The target is the nitrite reductase small subunit NirD from Actinomycetes: MSSTVVCRLDQLTPNLGAAALLENDRQIALFRLQSGESETVYAVDNVDPYTGVGVLSRGIVGEHDGRPVVASPLLKQKFYLDTGESLQGDEKSLATYTVGIDDGNVVISE

The starting antibody Fv, numbered sequentially along each chain, is: VH: QITLKESGPTLVKPTQTLTLTCTVSGFLEPTDLSHWIRQPPGKALEWLGVIGYLDAKEYNAAFMSRLTITKDNSKNQVVLTMNNMDPVDTATYYCARDKLFIDALVYWGQGTLVTVSS VL: DIQMTQSPSSLSASVGDRVTITCKASQDVRFFLAWYQQKPGKAPKLLIYDASKRHTGVPDRFSGSGYGTDFTFTISSLQPEDIATYFCQQSLSYPYTFGQGTKLEIK

Predicted structure:
């Protein structure tokens, strides 16, 4: 199990995505989401599995049944940010990554 | 308020190319998708295709060999081009748009009847 | 492609009646199901999306239910202005596909 510091928390714009590259060249998308006083950072694959294009960091964030969702900007395929599951419920899920905040650093555990 | 209006020829001869333009008025979200749908007289609606961000596209396979959808964001226009028209392509053609996180066609144009005959 | 089959193809009812229309998908479409109203010479109007959610401005007498392959659309108390053809549509995958429609008439 390895950990990677990918950025400072204050480099993430709330409610917008940001792309990062892990040491194994895996593209990930980070989403800093605020809900009232609480804040969560989600990390998922950046590659849209329906199109094969790394664009999910540019996706639009929303909600479905109280859970955060990202819509791909290409054709609006949607994924739950907490589990990576596609809203269509097929095999085209995103991998998710455990995110920690350590002294203001965003840390990804694999 | 978003409105959509289809424009183009209403009569086309067999083998000719149909070009229809959808002009969108009102505020547009860049991620909202534009769709073309047709309805032959007295028949079910047929989805033709969609164009989205960065010109991402999907076409109905039944039409894809002769169908092109493009857009011109400077004019807020979406264009349908359909080659080799046949009398069976006689239908009312609609443009439509979805809305953020609604998986349905929310905004529809009034439609334009295209007749294909000699 | 996912086929959508509606039943009945036509229906005649009186003002105040409860009307039920069904739609069956050839494959599991989960909740990705919409219902439209289309009056003669007009474009379809969205009534229900995600199987059961009423679109903004749609009267409470219109409702939808179902999940997977079997879906139901209900008008709880038919009004004269509800004369139209009603269509279901799946939005799980492209190509989007529509039911053949149900023509509703007043007795």
């Amino acid at each position: 199990m390895s950990s990677t510091v990918v950025c400072r928390l204050d480099q993430l714009t709330p409610n917008l995505g940001a792309a990062a590259l892990l040491e194994n060249d895996r593209q990930i998308a980070l989403f800093r989401l605020q809900s009232g006083e609480s804040e969560t950072v989600y990390a998922v694959d950046n590659v849209d599995p329906y199109t094969g294009v790394g664009v999910l960091s540019r996706g639009i964030v929303g909600e479905h049944d109280g859970r955060p969702v990202v819509a791909s900007p290409l054709l609006k395929q949607k994924f739950y940010l907490d589990t990576g599951e596609s809203l269509q419920g097929d095999e085209k899920s995103l991998a998710t990554y455990t995110v920690g905040i350590d002294d203001g650093n965003v840390v990804i555990s694999e | 308020q978003i409105t959509l209006k289809e424009s183009g020829p209403t009569l086309v001869k067999p083998t000719q190319t149909l070009t229809l333009t959808c002009t969108v008025s009102g505020f547009l979200e860049p991620t909202d998708l534009s769709h073309w749908i047709r309805q032959p007289p007295g028949k079910a609606l047929e989805w033709l295709g969609v164009i989205g961000y960065l010109d991402a596209k999907e076409y109905n396979a039944a039409f894809m060999s002769r169908l092109t959808i493009t857009k011109d964001n400077s004019k807020n226009q979406v264009v349908l081009t359909m080659n080799n028209m046949d009398p069976v392509d006689t239908a009312t053609y609609y443009c439509a748009r979805d809305k953020l996180f609604i998986d349905a066609l929310v905004y529809w144009g009034q439609g334009t009847l295209v007749t294909v005959s000699s | 492609d996912i086929q959508m089959t509606q039943s009945p193809s036509s229906l005649s009812a009186s003002v105040g009646d409860r009307v039920t229309i069904t739609c069956k998908a050839s494959q599991d479409v989960r909740f990705f199901l919409a219902w439209y109203q289309q009056k003669p010479g007009k474009a379809p109007k969205l009534l229900i999306y995600d199987a059961s959610k009423r679109h903004t401005g749609v009267p409470d007498r219109f409702s939808g239910s179902g999940y997977g392959t079997d879906f139901t659309f209900t008008i709880s108390s038919l009004q004269p202005e509800d004369i139209a053809t009603y269509f279901c549509q799946q939005s799980l995958s492209y190509p989007y596909t529509f039911g053949q429609g149900t023509k509703l008439e007043i007795k």

Every structure and outcome here is a computed prediction, and none has been tested by experiment.

The first trial is heavy Y53L, in CDR-H2, where the tyrosine rests against target loop residues P73 and L74. Does this variant become less sticky toward the target?

No, it is predicted to be about equally sticky, so the starting design remains the parent sequence, the one to beat. Leucine keeps target P73 but lets go of L74, which suggests that the ring's extra reach adds little.

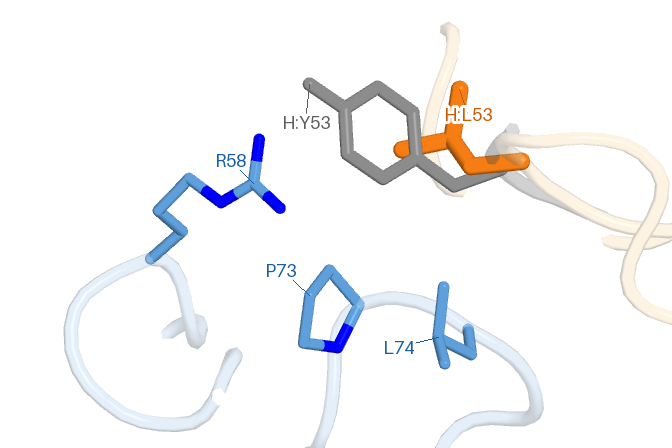
Heavy Y53L is shown with the old side chain in gray, the new one in orange and target R58, P73 and L74 in blue. Throughout, dashed lines are the polar contacts of just the one model drawn; only those that persist from model to model count as bonds in the text.

Heavy G52 in CDR-H2 only grazes target L74, while light R30 in CDR-L1 hydrogen-bonds to the backbone of target L87 and lies against Q88 and G89. Does heavy G52N/light R30L raise binding?

It doesn't; predicted binding falls sharply, and the pair is dropped. The asparagine contacts target L74 and hydrogen-bonds to the backbone of P73 and L74, but heavy Y53 loses target P73. The leucine keeps only target Q88. Losing a polar anchor may be the cost, or disturbing CDR-H2 may be; this trial cannot separate the two.

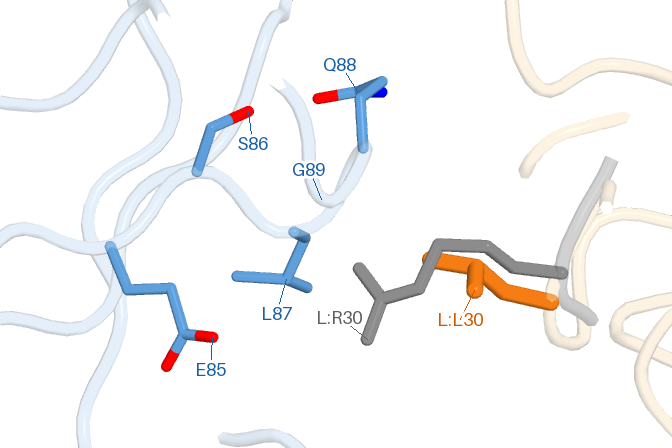
Light R30L is shown beside target E85, S86, L87, Q88 and G89.

Heavy T31 in CDR-H1 leans on target strand residue I60, and light Y94 in CDR-L3 on target L75. Judge heavy T31E/light Y94K: does binding drop?

No, it holds steady in the prediction, and the parent sequence stays. Glutamate still meets target I60, probably through its methylene groups, while lysine leaves target L75 and just brushes Q77. Both positions seem to tolerate a charge, unless the two effects cancel.

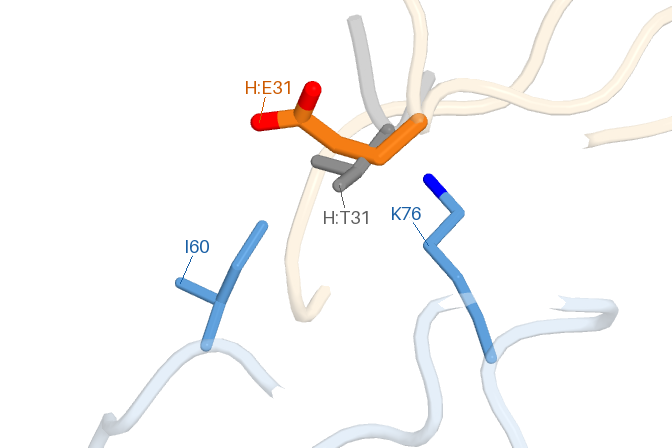
Heavy T31E is shown with target I60 and K76.

Light R30Y/K53Y replaces the arginine that holds target L87, Q88 and G89, along with a CDR-L2 lysine that scarcely reaches target H64. Could this pair boost affinity?

No, it is predicted to reduce binding greatly and is discarded. Neither tyrosine can be placed reliably, so there are no contacts to explain the loss. As with the earlier pair containing light R30L, a largely hydrophobic residue replaces that arginine, which casts suspicion on the position without isolating it.

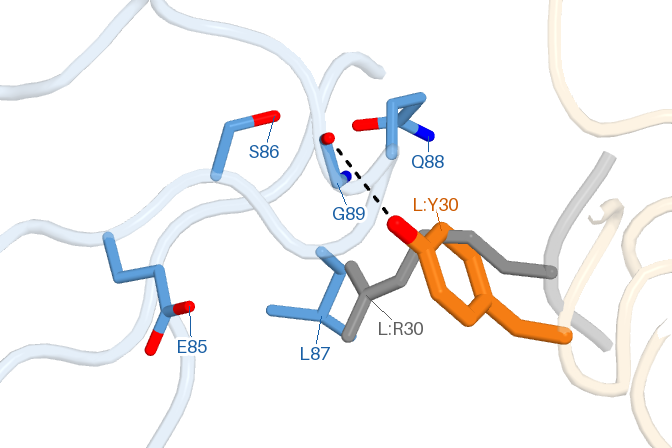
Light R30Y is shown with target E85, S86, L87, Q88 and G89.

Light D50, in CDR-L2, makes only glancing contact with target H64. Relative to the parent sequence, is light D50H a tighter or a looser binder?

Neither; computed affinity roughly matches the parent sequence, which is kept. The histidine finds no lasting partner on the target, so this position probably contributes little. Elsewhere, heavy Y53 gains a hydrogen bond to target R58 without evident benefit.

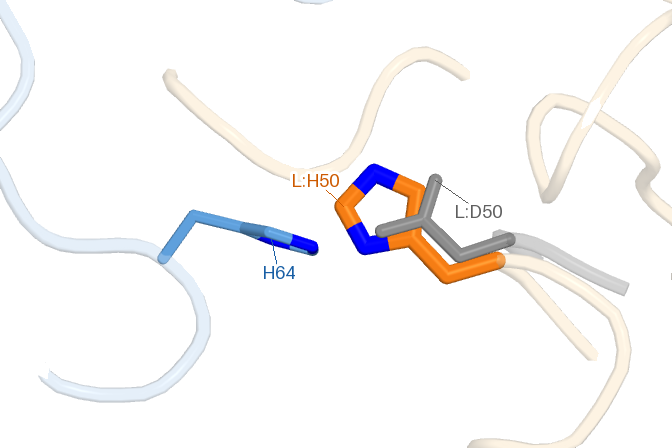
Light D50H is shown with target H64.

Heavy Y53L/light S52T again removes the ring lying on target P73 and L74, and also changes a CDR-L2 serine with no stable target contact. Does the binder become less sticky?

No, it is modelled as about equally sticky, and neither mutation is carried forward. Leucine again touches only target P73, and threonine stays clear of the target. The result agrees with heavy Y53L alone, suggesting that the added methyl group on the light chain is immaterial.

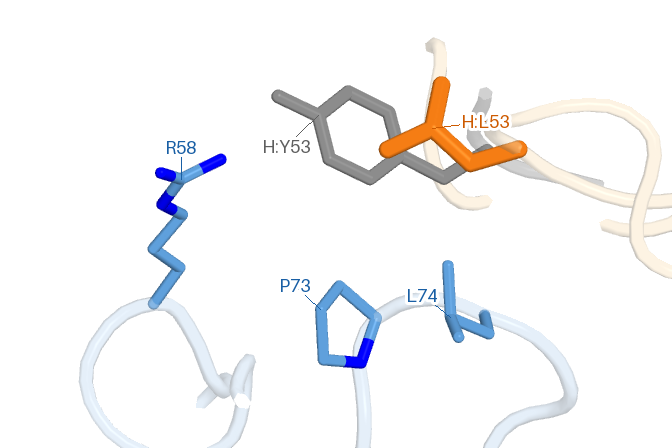
Heavy Y53L is shown beside target R58, P73 and L74.

Light F32, in CDR-L1, sets its ring against target loop residues L87 and Q88. Does light F32R raise binding?

It doesn't; it lowers predicted binding and is set aside. Arginine loses both contacts and brings its positive charge close to target K78. Lost packing and repulsion between like charges probably both contribute.

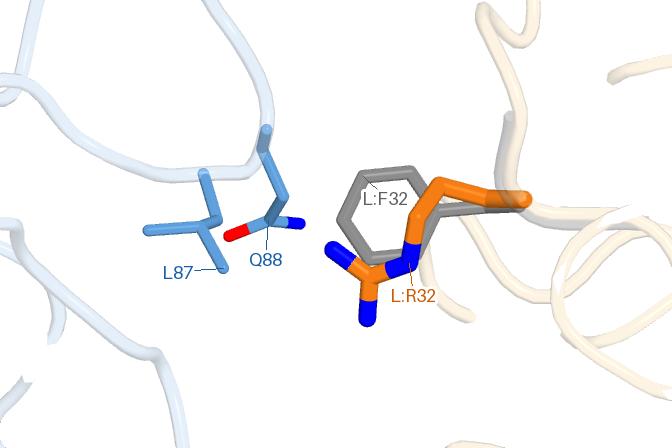
Light F32R is shown with target L87 and Q88.

Light R30Q puts a neutral amide in place of the arginine that bonds to the target L87 backbone and touches Q88 and G89. Judge this variant: does binding drop?

No, computed binding holds steady, and the parent sequence stands. Glutamine instead contacts target H64 and hydrogen-bonds to it. Light F32 gains target K78, light L92 gains target L87, and light Y67 hydrogen-bonds to target D65, while heavy F101 loses target V61, G62 and A71. The positive charge thus appears dispensable when a flexible polar side chain can find another partner.

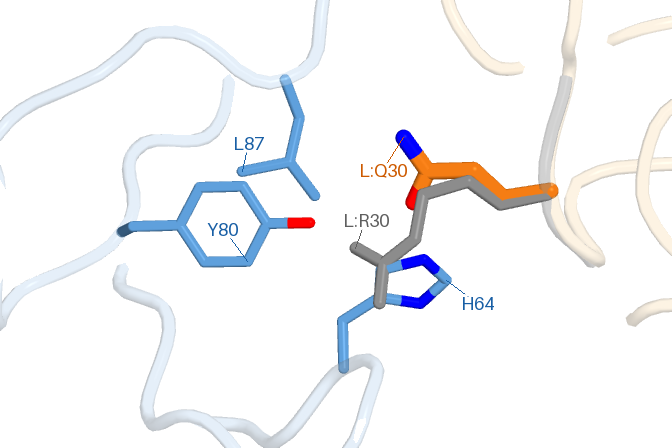
Light R30Q is shown with target H64, Y80 and L87, the old binder overlaid on the new pose.

Heavy Y53F removes only the hydroxyl from the ring that sits on target P73 and L74. Could it boost affinity?

No, binding is expected to stay level, and the tyrosine is retained. Phenylalanine holds target P73 alone, as leucine does, while light F31 picks up target L87. A hydrophobic group against the proline seems sufficient here.

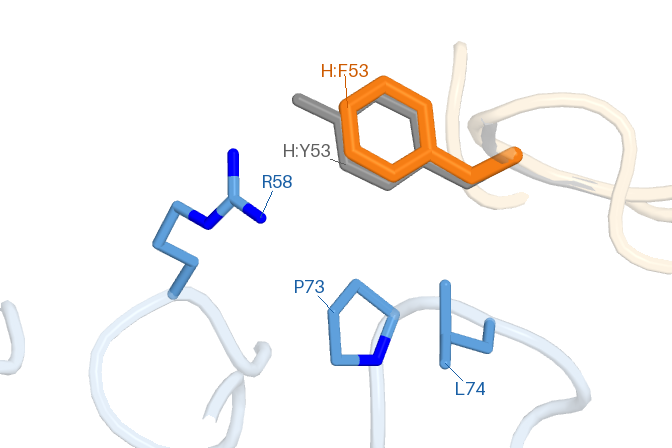
Heavy Y53F is shown with target R58, P73 and L74.

Heavy K99, in CDR-H3, is at the edge of contact with target K76. Relative to the parent sequence, is heavy K99L tighter or looser?

Neither; predicted affinity is about the same, so the lysine stays. The leucine's backbone hydrogen-bonds to target K76, and heavy Y53 gains a bond between its backbone and that of target L74. Neither bond uses the new side chain, which may explain why its identity matters little.

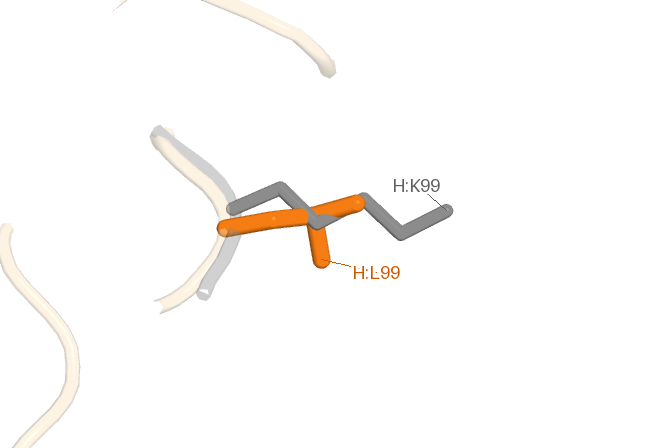
Heavy K99L is shown with no target residue near enough to draw.

Heavy L54E/K99D makes two positions acidic: a CDR-H2 leucine resting on target L74, and the lysine that skims target K76. Does the binder become less sticky?

No, it is predicted to be about as sticky, and the parent sequence is unchanged. Glutamate exchanges the hydrophobic contact for a salt bridge to target R58, while aspartate still hardly reaches target K76. The exchange may be an even one, since charged groups must shed water to pair.

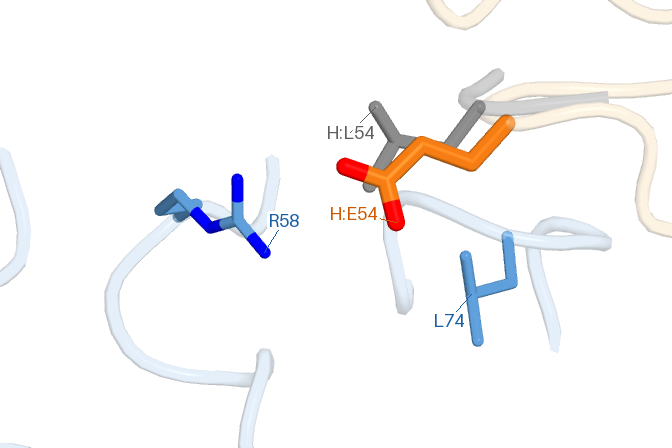
Heavy L54E is shown with target R58 and L74.

Heavy G52I/light F31H changes the glycine that grazes target L74 and a CDR-L1 ring lying against target H64. Does it raise binding?

It doesn't; modelled binding is flat, and the pair is not kept. Isoleucine reaches target L75, and histidine keeps target H64 while adding a hydrogen bond to it. Heavy F101 gains target V69, and light K53 forms a salt bridge with target D65. However, heavy L33, Y53 and A56 lose target L75, P73 and L74, respectively, so gains and losses plausibly balance. Heavy position 52 can evidently accept a side chain in this setting.

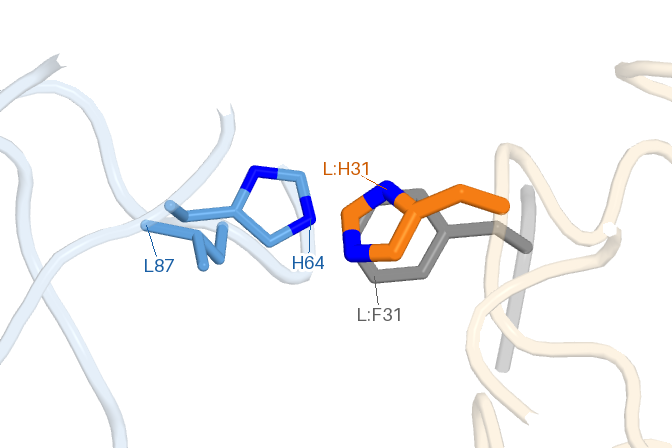
Light F31H is shown with target H64 and L87.

Heavy D103, in CDR-H3, forms a salt bridge with target strand residue K78. Judge heavy D103T: does binding drop?

No, predicted binding climbs, and this variant becomes the parent sequence. Threonine gives up the salt bridge and settles against target K76. Heavy L100 leaves target I60 and makes a backbone hydrogen bond to target K76, heavy F101 gains target V69, and heavy Y53 hydrogen-bonds to target R58. A small neutral residue may let CDR-H3 seat better around target K76, outweighing the lost charge pair.

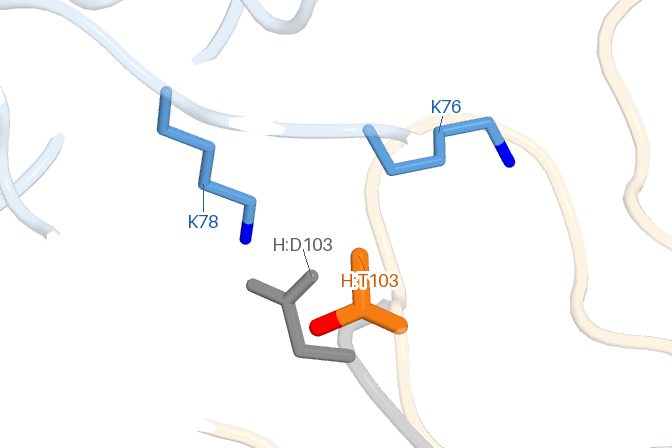
Heavy D103T is shown with target K76 and K78, the old binder overlaid on the new pose.

In this parent sequence, heavy L100 holds target K76 through its backbone, and light Y94 both touches target L75 and hydrogen-bonds to that residue's backbone. Could heavy L100G/light Y94F boost affinity?

Yes, it is predicted to boost binding, and both mutations join the parent sequence. Glycine preserves the bond to target K76, while phenylalanine stays on target L75 without the hydrogen bond. No added contact explains the gain. Glycine may ease the turn of CDR-H3, but this trial alone cannot credit either mutation.

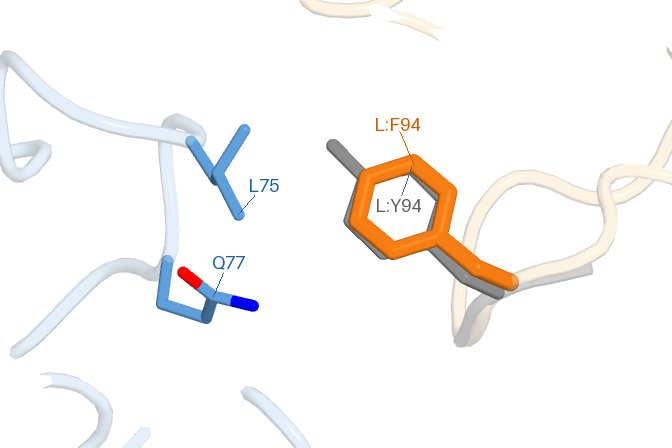
Light Y94F is shown with target L75 and Q77.

Heavy Y53 now hydrogen-bonds to target R58 and lies against R58, P73 and L74. Relative to the parent sequence, is heavy Y53W tighter or looser?

Neither; computed affinity is about equal, and tyrosine stays. Tryptophan covers the same residues plus target V55 but loses the hydrogen bond, and heavy D98 gains packing against target K76. The broader surface may simply offset the lost bond at a position that also accepts leucine and phenylalanine.

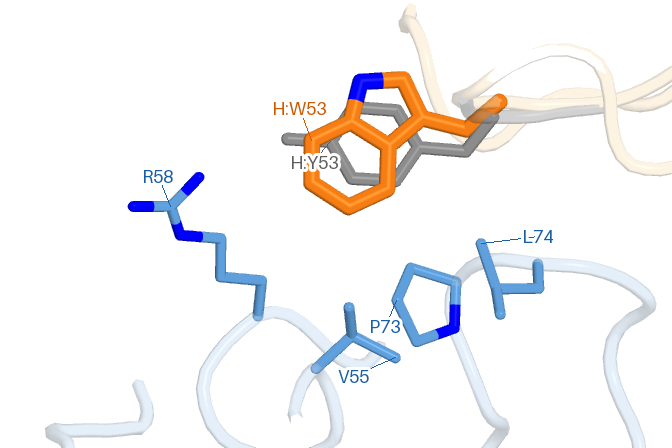
Heavy Y53W is shown with target V55, R58, P73 and L74.

Light F94Y returns the hydroxyl to the CDR-L3 ring that rests on target L75. Does the binder become less sticky?

No, it is about equally sticky in the prediction, and phenylalanine is kept. Tyrosine retains the packing and restores the hydrogen bond to the target L75 backbone, perhaps merely replacing a bond to water. Since this swap is neutral, heavy L100G is the likely source of the earlier pair's gain.

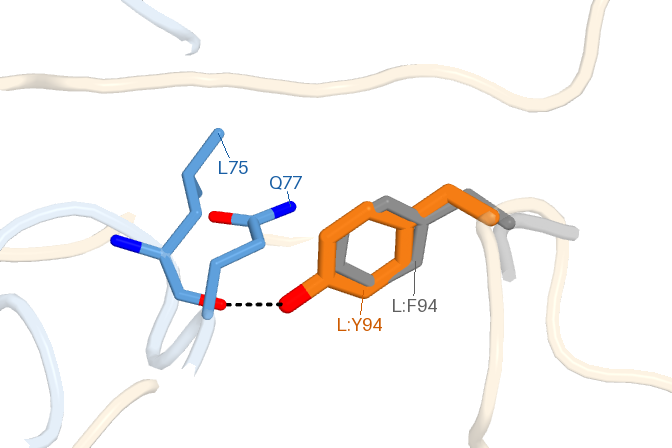
Light F94Y is shown beside target L75 and Q77.

Light S91, in CDR-L3, has no persistent contact with the target. Does light S91D raise binding?

It does in the prediction, and the mutation enters the parent sequence. Aspartate has no persistent target contact either, although heavy D98 gains packing against target K76. That contact also appears with heavy Y53W to no benefit, so the contacts do not explain the result. Longer-range attraction to target K76 and K78 is one possibility.

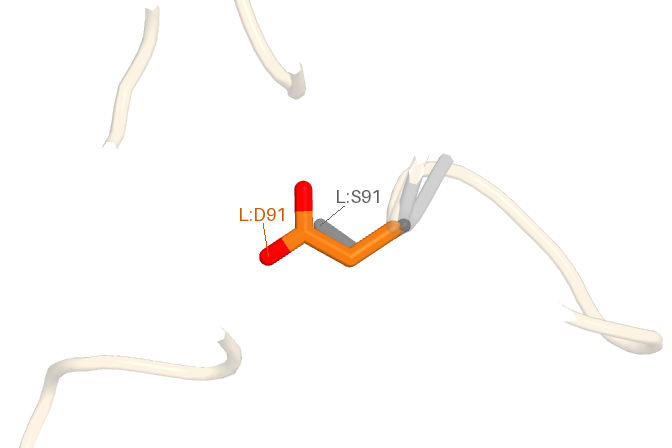
Light S91D is shown with no target residue close enough to draw.

The best design carries heavy L100G/D103T and light S91D/Y94F, and is predicted to bind far better than the start: VH: QITLKESGPTLVKPTQTLTLTCTVSGFLEPTDLSHWIRQPPGKALEWLGVIGYLDAKEYNAAFMSRLTITKDNSKNQVVLTMNNMDPVDTATYYCARDKGFITALVYWGQGTLVTVSS VL: DIQMTQSPSSLSASVGDRVTITCKASQDVRFFLAWYQQKPGKAPKLLIYDASKRHTGVPDRFSGSGYGTDFTFTISSLQPEDIATYFCQQDLSFPYTFGQGTKLEIK

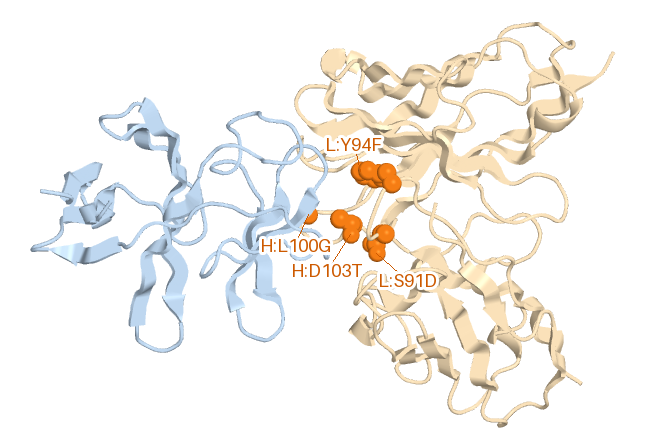
The final complex is shown with the target in pale blue, the binder in pale orange and the side chains that differ from the start as orange spheres.

The predictions favor a binder organized around target K76 and the hydrophobic surface beside it. In the confidently modelled final complex, that lysine forms salt bridges with heavy D32 and D98, bonds to the backbones of heavy T31 and G100, and touches heavy T103. The ring of heavy F101 spans target I60, V61, G62, V69, A71 and K78, while heavy L33, L54 and A56 cover target L74 and L75. The roles of heavy D32, L33, A56, D98 and F101 rest on contacts alone, as no trial changes them.

Predicted affinity is best with a small neutral threonine at heavy 103, aspartate at light 91 and, by inference, glycine at heavy 100. Heavy 53 accepts several large hydrophobic or aromatic side chains against target P73, and either phenylalanine or tyrosine serves at light 94. Near target L87 and Q88, the predictions favor keeping the ring at light 32 and a flexible hydrogen-bond donor, arginine or glutamine, at light 30.

They disfavor a positive charge at light 32, close to target K78. Leucine or tyrosine at light 30 is also suspect, though that evidence comes only from paired mutations. An extra hydrogen bond or salt bridge is not enough reason to keep a mutation, since several appear here with no gain in predicted binding.